Interviewer: The target is an L,D-transpeptidase family protein from Streptomyces: MTEPPPVLLRPKDGSVPLGWEAIRVARFYGLQVLTRLNPPGTVVIDPVGQAVYLFVALGATGQWPPLPEQGRLTVTTSVDLPPASRRTPPGTYWLVPPSRGAIRLTNADALRKALADLLPEWTGGLR

The starting antibody Fv is: VH: QVQLVESGGGVVQPGRSLRLSCAASGFTISNYNMHWVRQTTGKGLEWVAIIYFNVGLQYYADSVKGRLTISRDNSKNTLYLQMNSLRVEDTALYYCARDLVLSPGTPPDEDIWGQGTMVTVSS VL: DIQMTQSPSTLSASVGDRVTITCRASQSIDHWVAWYQQKPGKAPNLLIYKASRLQSGVPSRFSGSGSGTEFTLTISSLQPDDFATYYCQQWGIPLTFGQGTRVEIK

Computed backbone of the complex, before any changes:
């Protein structure tokens, strides 16, 4: 099992390259996917958008199948990260916080497999 | 052989605390997502909390957040529910359960429930 | 949170009757629904998962159907052992259950 290296928590200002991309999924599926990850990396909850963000290495989704509409699954580098100390609503908050100021990455293949199990449209149906 | 046994229920006044225990046998609790669920005649079944198998993340129903705390002691193979600032509406039969149909493989892993322990909060 | 609205609350039926219980989710949850049977003094038992899949050891007179927001549990020919309360449950976290349907022998 290879754990991706931590990525420093930084605003996007061009001074340090972004080392992650975020997977956004509806909260219904996002909280379920955590039952299948060992371990998950950093996790952000967006209560207003009813979404969960997980973080993978930048470019790690390049070989993923086309994303389904089911679950509102998207890949983005544009995430409004919560303040470092925020662990509760209102607003976005850290469910699994960064470690030592760095975003912990989730293994992209493990995440893809866990999401595909929950989103049958993505894998062409139930099974 | 696989069994969950709850204990620690009782009659308490509002504002007081109780700690419920759930002793597991026949399996290692840290390998499974573990839950508390409570039941009343008025509201039926109400999920309370999960502790995830992996790093022990916790998630709570809004009705109990900040007052009830799920935890586990892996050395004793025991799940806990610490109940603080108890209210009359917390009166219920409390079950612990393993892996409540959150593993959507076919078939799902066997879900296991305890027999329940009764908590009555009254003046 | 996803609300599960179950109907009817109570149902009286005779042995041999076809029984149908419905459950509606407040938003689309695909097929991620389970059905439980509970007898007095006992914990719930899983009957149906993924809306329509029969759990091992459950009699074939039980069936489930639906997707999206509307789900049904059907007992094709009610037996004396089927006198119980039935709950639907959605699989998301936080988990939510329907209010229950008590099936009584007429």
């Amino acid at each position: 099992m290879t754990e991706p290296p931590p990525v420093l928590l930084r605003p996007k200002d061009g001074s340090v390259p972004l080392g992650w991309e975020a997977i956004r999924v509806a909260r219904f599926y996002g909280l379920q996917v955590l039952t299948r990850l060992n371990p998950p990396g950093t996790v952000v909850i967006d209560p207003v958008g009813q979404a969960v963000y997980l973080f993978v290495a930048l470019g790690a989704t390049g070989q993923w199948p086309p994303l389904p509409e089911q679950g509102r699954l998207t890949v983005t580098t544009s995430v409004d990260l919560p303040p470092a100390s925020r662990r509760t609503p209102p607003g976005t908050y850290w469910l699994v916080p960064p470690s030592r100021g760095a975003i912990r990455l989730t293994n992209a293949d493990a995440l893809r497999k866990a999401l595909a199990d929950l989103l049958p449209e993505w894998t062409g149906g139930l099974r | 052989q696989v069994q969950l046994v709850e204990s620690g229920g009782g009659v308490v006044q509002p504002g007081r605390s109780l700690r419920l225990s759930c002793a597991a046998s026949g399996f290692t609790i840290s390998n499974y997502n573990m839950h508390w669920v409570r039941q009343t005649t008025g509201k039926g079944l109400e999920w309370v909390a999960i502790i995830y198998f992996n790093v022990g993340l916790q998630y709570y129903a809004d009705s109990v957040k900040g007052r009830l705390t799920i935890s586990r002691d892996n050395s004793k193979n025991t799940l806990y529910l610490q109940m603080n600032s108890l209210r009359v509406e917390d009166t219920a039969l409390y079950y612990c359960a393993r892996d409540l149909v959150l593993s959507p493989g076919t078939p799902p892993d066997e879900d296991i429930w305890g027999q329940g322990t009764m908590v009555t909060v009254s003046s | 949170d996803i609300q599960m609205t179950q109907s009817p609350s109570t149902l009286s039926a005779s042995v041999g009757d076809r029984v149908t219980i419905t459950c509606r989710a407040s938003q689309s949850i695909d097929h991620w629904v389970a059905w439980y049977q509970q007898k007095p003094g006992k914990a719930p038992n899983l009957l149906i998962y993924k809306a329509s899949r029969l759990q091992s050891g459950v009699p074939s007179r039980f069936s489930g159907s639906g997707s999206g927001t509307e789900f049904t549990l059907t007992i094709s020919s009610l037996q004396p052992d089927d006198f119980a309360t039935y709950y639907c449950q959605q699989w998301g976290i936080p988990l939510t259950f329907g209010q229950g349907t008590r099936v009584e022998i007429k």

Designer: Everything we say about structures and binding comes from computed predictions, with nothing measured.

Interviewer: Numbering each chain sequentially, the first mutant is heavy-chain Y52→Q/P104→Q. What happens?

Designer: Y52, in CDR-H2, hydrogen-bonds to the backbone of target L31 and lies against L34 and T35, while P104, in CDR-H3, meets target R36. Predicted stability is essentially unchanged, so the starting design stays. Q52 still touches target T35 and bonds to the backbone of L34 and L37, while Q104 only grazes R36. The gains and losses may cancel.

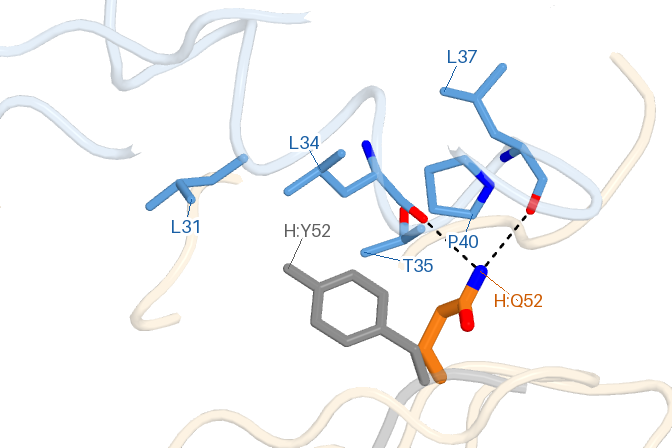
Heavy-chain Y52→Q with target L31, L34, T35 and L37, showing the old side chain in gray, the new in orange and the target's residues in blue. Here and below, any dashes link polar atoms that lie close in one sampled model; the text follows the consensus of the predictions, so the two can differ.

Interviewer: What about heavy-chain Y59→R with light-chain I29→F?

Designer: Y59 rests on target L31, and I29, in CDR-L1, on target F28. The pair is predicted to destabilize the complex severely and is dropped. No reliable pose emerges. A charge beside leucine or extra bulk beside phenylalanine could disrupt these hydrophobic contacts, but neither edit can be singled out.

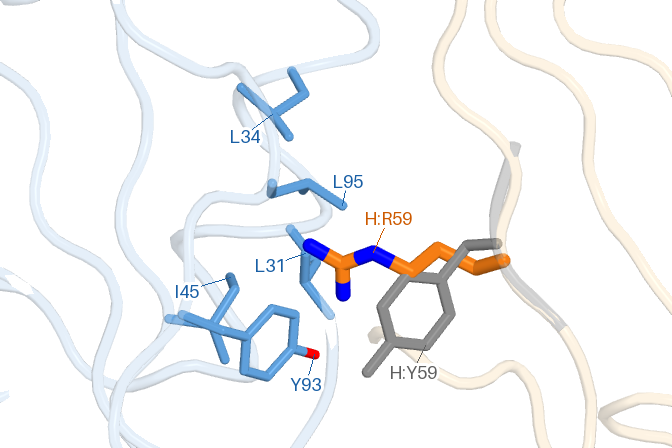
Heavy-chain Y59→R, overlaid on the earlier design's pose, with target L31, L34, Y93 and L95.

Interviewer: And heavy-chain V101→G/L102→R?

Designer: Both sit in CDR-H3, where V101 has no consistent target contact and L102 just brushes target T35 and R36. This mutant is predicted to stabilize the complex and becomes the best design so far. R102 settles against T35, and heavy-chain N33 gains a hydrogen bond to that threonine's backbone. Glycine's flexibility, arginine's reach or both may improve the loop's fit.

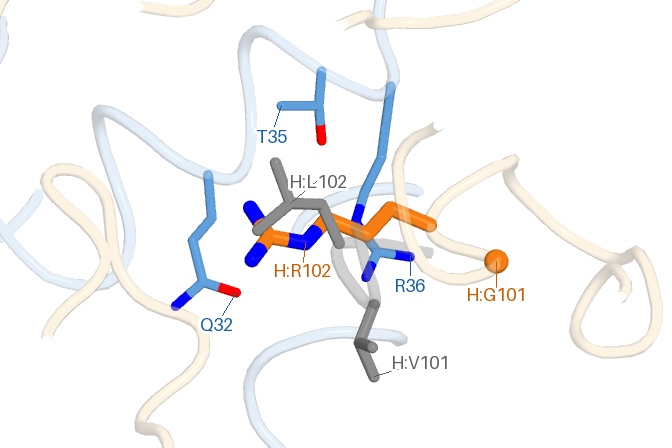
Heavy-chain V101→G/L102→R with target Q32, T35 and R36.

Interviewer: Building on that, how does heavy-chain F53→Y fare?

Designer: F53, in CDR-H2, lies along target T35, R36, L37 and N38. The prediction is a strongly destabilized complex, so phenylalanine stays. Y53 only skims T35 and N38. Heavy-chain N33 also loses its backbone bond, and light-chain H31 leaves target P120. Perhaps the ring fits too closely to accommodate a hydroxyl.

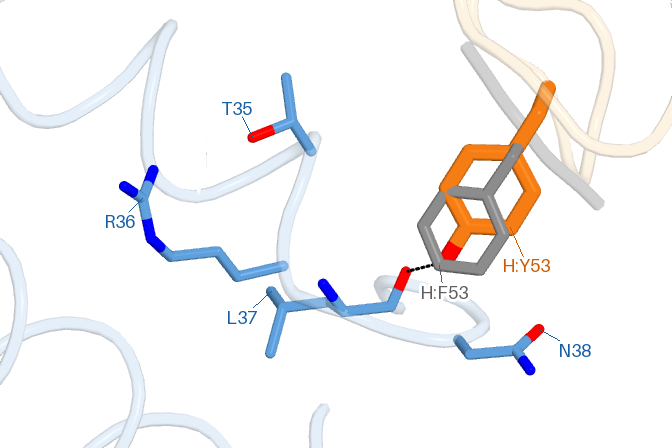
Heavy-chain F53→Y with target T35, R36, L37 and N38.

Interviewer: What does light-chain D30→S do?

Designer: D30, in CDR-L1, forms a salt bridge with target R72, hydrogen-bonds to Y29 and touches P120. Serine is predicted to destabilize the complex greatly and is not kept. It has only glancing contact with target Y29, Q70 and P120. Heavy-chain N54 gains a backbone bond to target L34, but heavy-chain N33 loses its own to T35. This particular design seems to rely on aspartate's charge and reach.

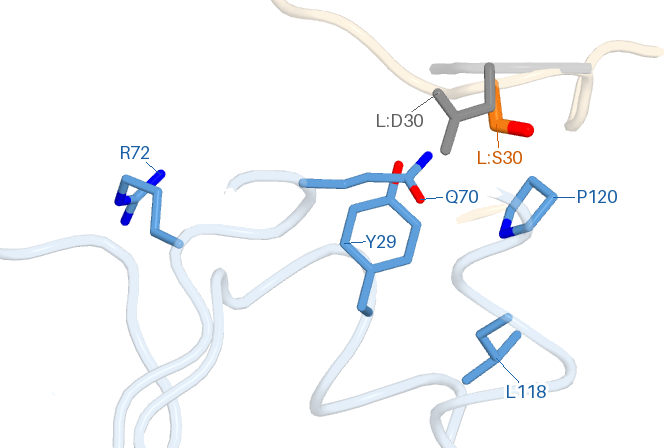
Light-chain D30→S with target Y29, Q70, R72 and P120.

Interviewer: How about heavy-chain N33→E/R102→H?

Designer: Both residues touch target T35, with N33, in CDR-H1, also bonding to its backbone. A large destabilization is predicted, with no dependable pose, and both edits are discarded. Glutamate cannot donate a hydrogen bond as asparagine does, which may matter, though the histidine could also be responsible.

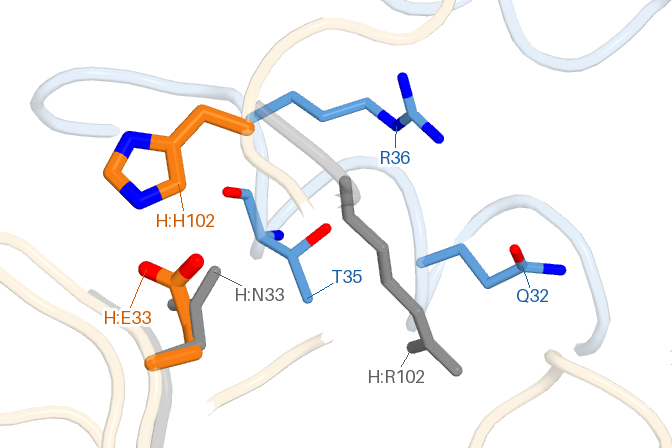
Heavy-chain N33→E/R102→H, overlaid on the earlier design's pose, with target Q32, T35 and R36.

Interviewer: What comes of heavy-chain I50→A?

Designer: I50, in CDR-H2, makes only faint contact with target T35. Alanine is predicted to destabilize the complex sharply, so isoleucine remains. A50 has no lasting target contact, heavy-chain N33 lets go of T35, and heavy-chain Y52 loses its bond to target L31. New contacts from heavy-chain N54 and L57 to target L34 apparently cannot compensate. I50 probably props its neighbors in place.

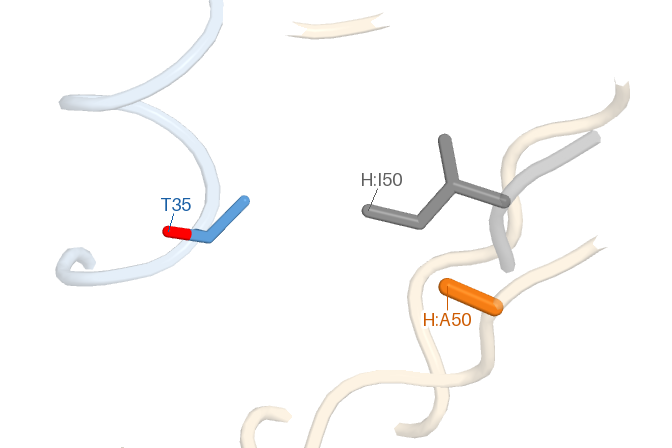
Heavy-chain I50→A with target T35.

Interviewer: And light-chain I93→L?

Designer: I93, in CDR-L3, sits against target L31. The edit leaves predicted stability about where it was and is not carried forward. Leucine touches the same residue, and its similar size and hydrophobicity presumably make it an even trade here.

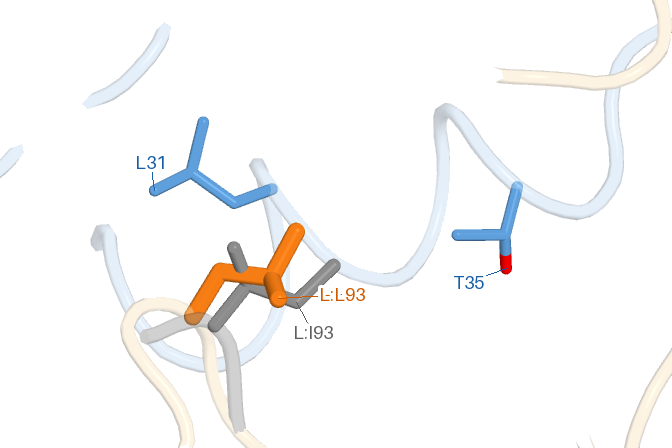
Light-chain I93→L with target L31 and T35.

Interviewer: What happens with heavy-chain L57→V and light-chain W32→S/I93→W?

Designer: L57, in CDR-H2, covers target L95 and V96, and I93 meets target L31. W32, in CDR-L1, lies against target F28 and L118 and hydrogen-bonds to the L118 backbone. Together the edits are predicted to destabilize the complex heavily, and none is kept. The pose is too uncertain to read. Serine can hardly replace tryptophan's broad ring, but a shorter residue at 57 or a bulkier one at 93 may also contribute.

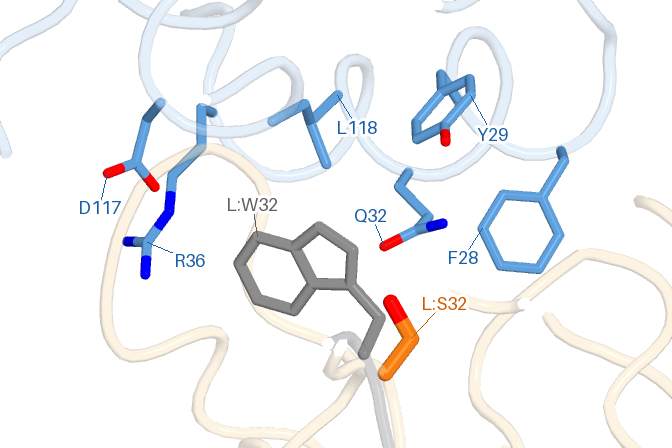
Light-chain W32→S with target F28, Y29, Q32 and L118.

Interviewer: How does heavy-chain L57→D/D99→G turn out?

Designer: L57 contacts target L95 and V96, whereas D99, in CDR-H3, has no regular partner on the target. The complex is predicted to be greatly destabilized, so this mutant is set aside. With no trustworthy pose, I can only suggest that a charge suits that hydrophobic strand poorly, or that glycine loosens CDR-H3.

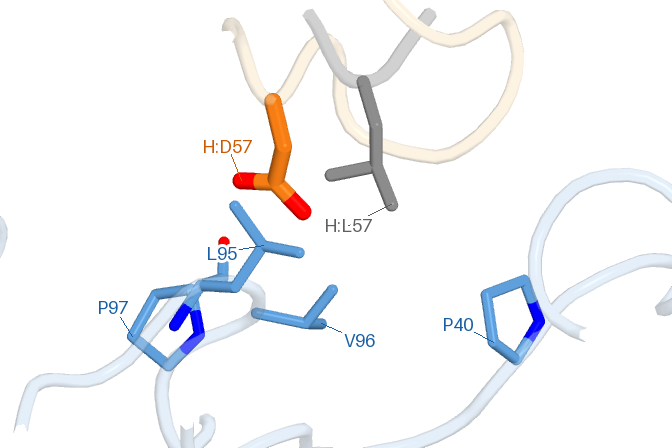
Heavy-chain L57→D with target P40, L95, V96 and P97.

Interviewer: What about heavy-chain L57→I/P108→F with light-chain W91→N?

Designer: L57 again rests on target L95 and V96. P108, in CDR-H3, makes no persistent contact, and W91, in CDR-L3, grazes target Q32. The combination is predicted to stabilize the complex, making it the best design so far. I57 keeps the strand contacts, F108 reaches target Q32 and T35, and N91 brushes F28 and Q32.

Elsewhere in the heavy chain, N33 trades its earlier T35 contacts for a bond to that side chain, N54 bonds to the target's L34 backbone, V55 meets target P40, and F53 leaves target N38. The phenylalanine's added surface against the helix is a plausible cause, but the edits are not separated.

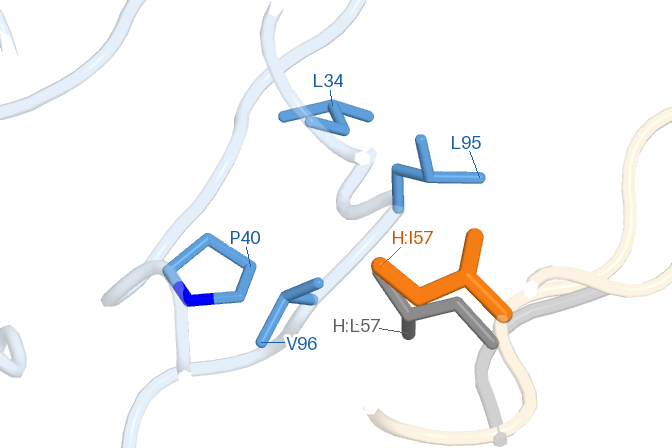
Heavy-chain L57→I with target L34, P40, L95 and V96.

Interviewer: From there, what does heavy-chain G101→H/S103→D do?

Designer: In CDR-H3, G101 now lightly touches target T35, and S103 target R36. No real change in stability is predicted, so neither edit is adopted. H101 still only skims T35, and D103 finds no steady partner, even with R36 nearby. These side chains seem peripheral.

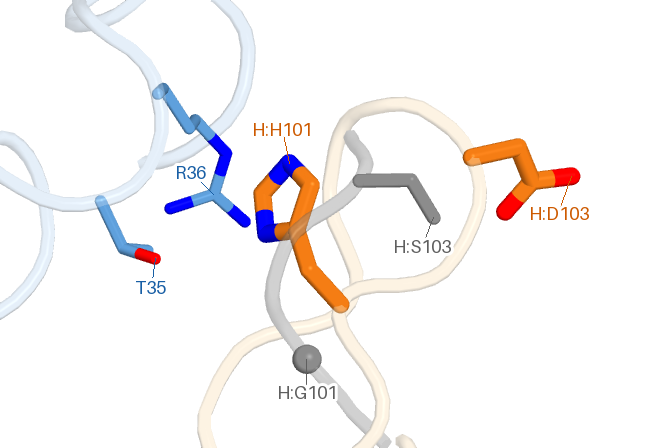
Heavy-chain G101→H/S103→D with target T35 and R36.

Interviewer: And light-chain I93→L on this background?

Designer: I93 still lies against target L31. Here leucine is predicted to stabilize the complex, and it joins the best design so far. It too touches L31, while heavy-chain V55 gains target V96 and loses P39. The contacts do not clearly explain why a previously neutral edit now helps.

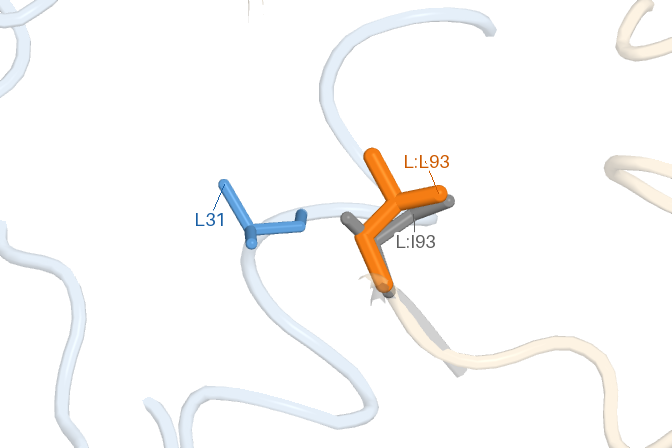
Light-chain I93→L with target L31.

Interviewer: How does light-chain D30→S fare on this background?

Designer: D30 retains its hydrogen bond to target Y29 and salt bridge with R72. The complex is predicted to be about as stable with serine, so D30 stays. S30 again merely grazes target Y29, Q70 and P120. The intervening edits may have made the interface less dependent on those polar bonds.

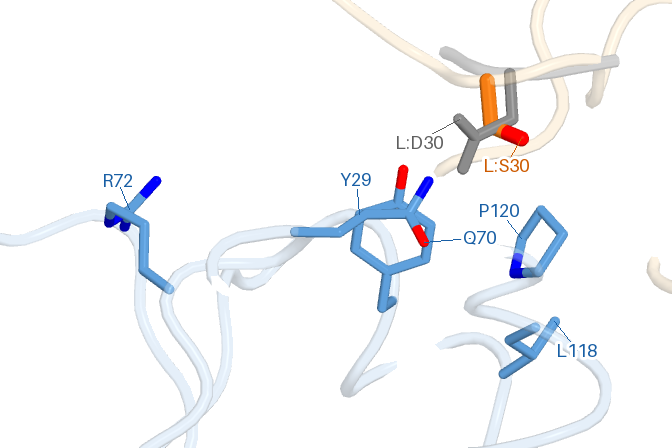
Light-chain D30→S with target Y29, Q70, R72 and P120.

Interviewer: Which design comes out best overall?

Designer: It carries heavy-chain L57→I/V101→G/L102→R/P108→F and light-chain W91→N/I93→L. Together these are predicted to stabilize the complex greatly relative to the start, with a confidently modelled interface.

Its sequence is: VH: QVQLVESGGGVVQPGRSLRLSCAASGFTISNYNMHWVRQTTGKGLEWVAIIYFNVGIQYYADSVKGRLTISRDNSKNTLYLQMNSLRVEDTALYYCARDLGRSPGTPFDEDIWGQGTMVTVSS VL: DIQMTQSPSTLSASVGDRVTITCRASQSIDHWVAWYQQKPGKAPNLLIYKASRLQSGVPSRFSGSGSGTEFTLTISSLQPDDFATYYCQQNGLPLTFGQGTRVEIK

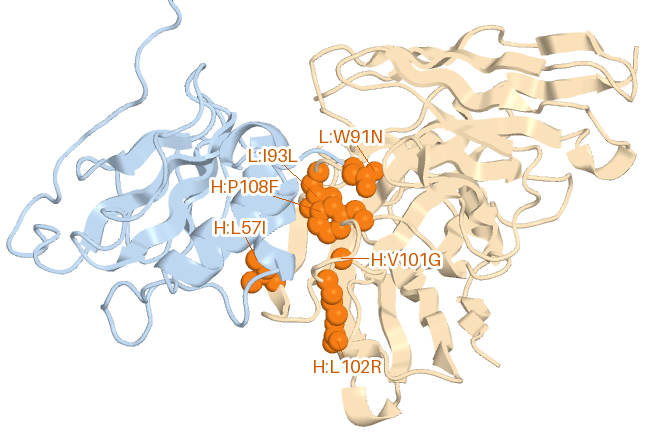
The whole final complex, with the target in pale blue, the binder in pale orange and side chains that differ from the start as orange spheres.

Interviewer: What does this target want from a binder?

Designer: The predictions favor hydrophobic cover for its helices and nearby strand. Light-chain I2, I29 and W32 surround target F28, with W32 also holding L118. Light-chain L93 and the rings of heavy-chain Y59 and F108 cover target L31. Heavy-chain P107 meets target Q32, R36 and L118, while aliphatic heavy-chain V55 and I57 cover target P40, L95 and V96.

They also favor uncharged hydrogen-bonding side chains at heavy-chain N33, Y52 and N54, facing target T35 and the surrounding backbone. Acidic light-chain D1 and D30 pair with target R27 and R72, though D30's importance depends on the background.

They argue against adding a hydroxyl to heavy-chain F53 or trimming heavy-chain I50 to alanine. More tentatively, since those edits come in combinations, they disfavor charges at heavy-chain 33, 57 and 59, bulky rings at light-chain 29 and 93, and losing light-chain W32.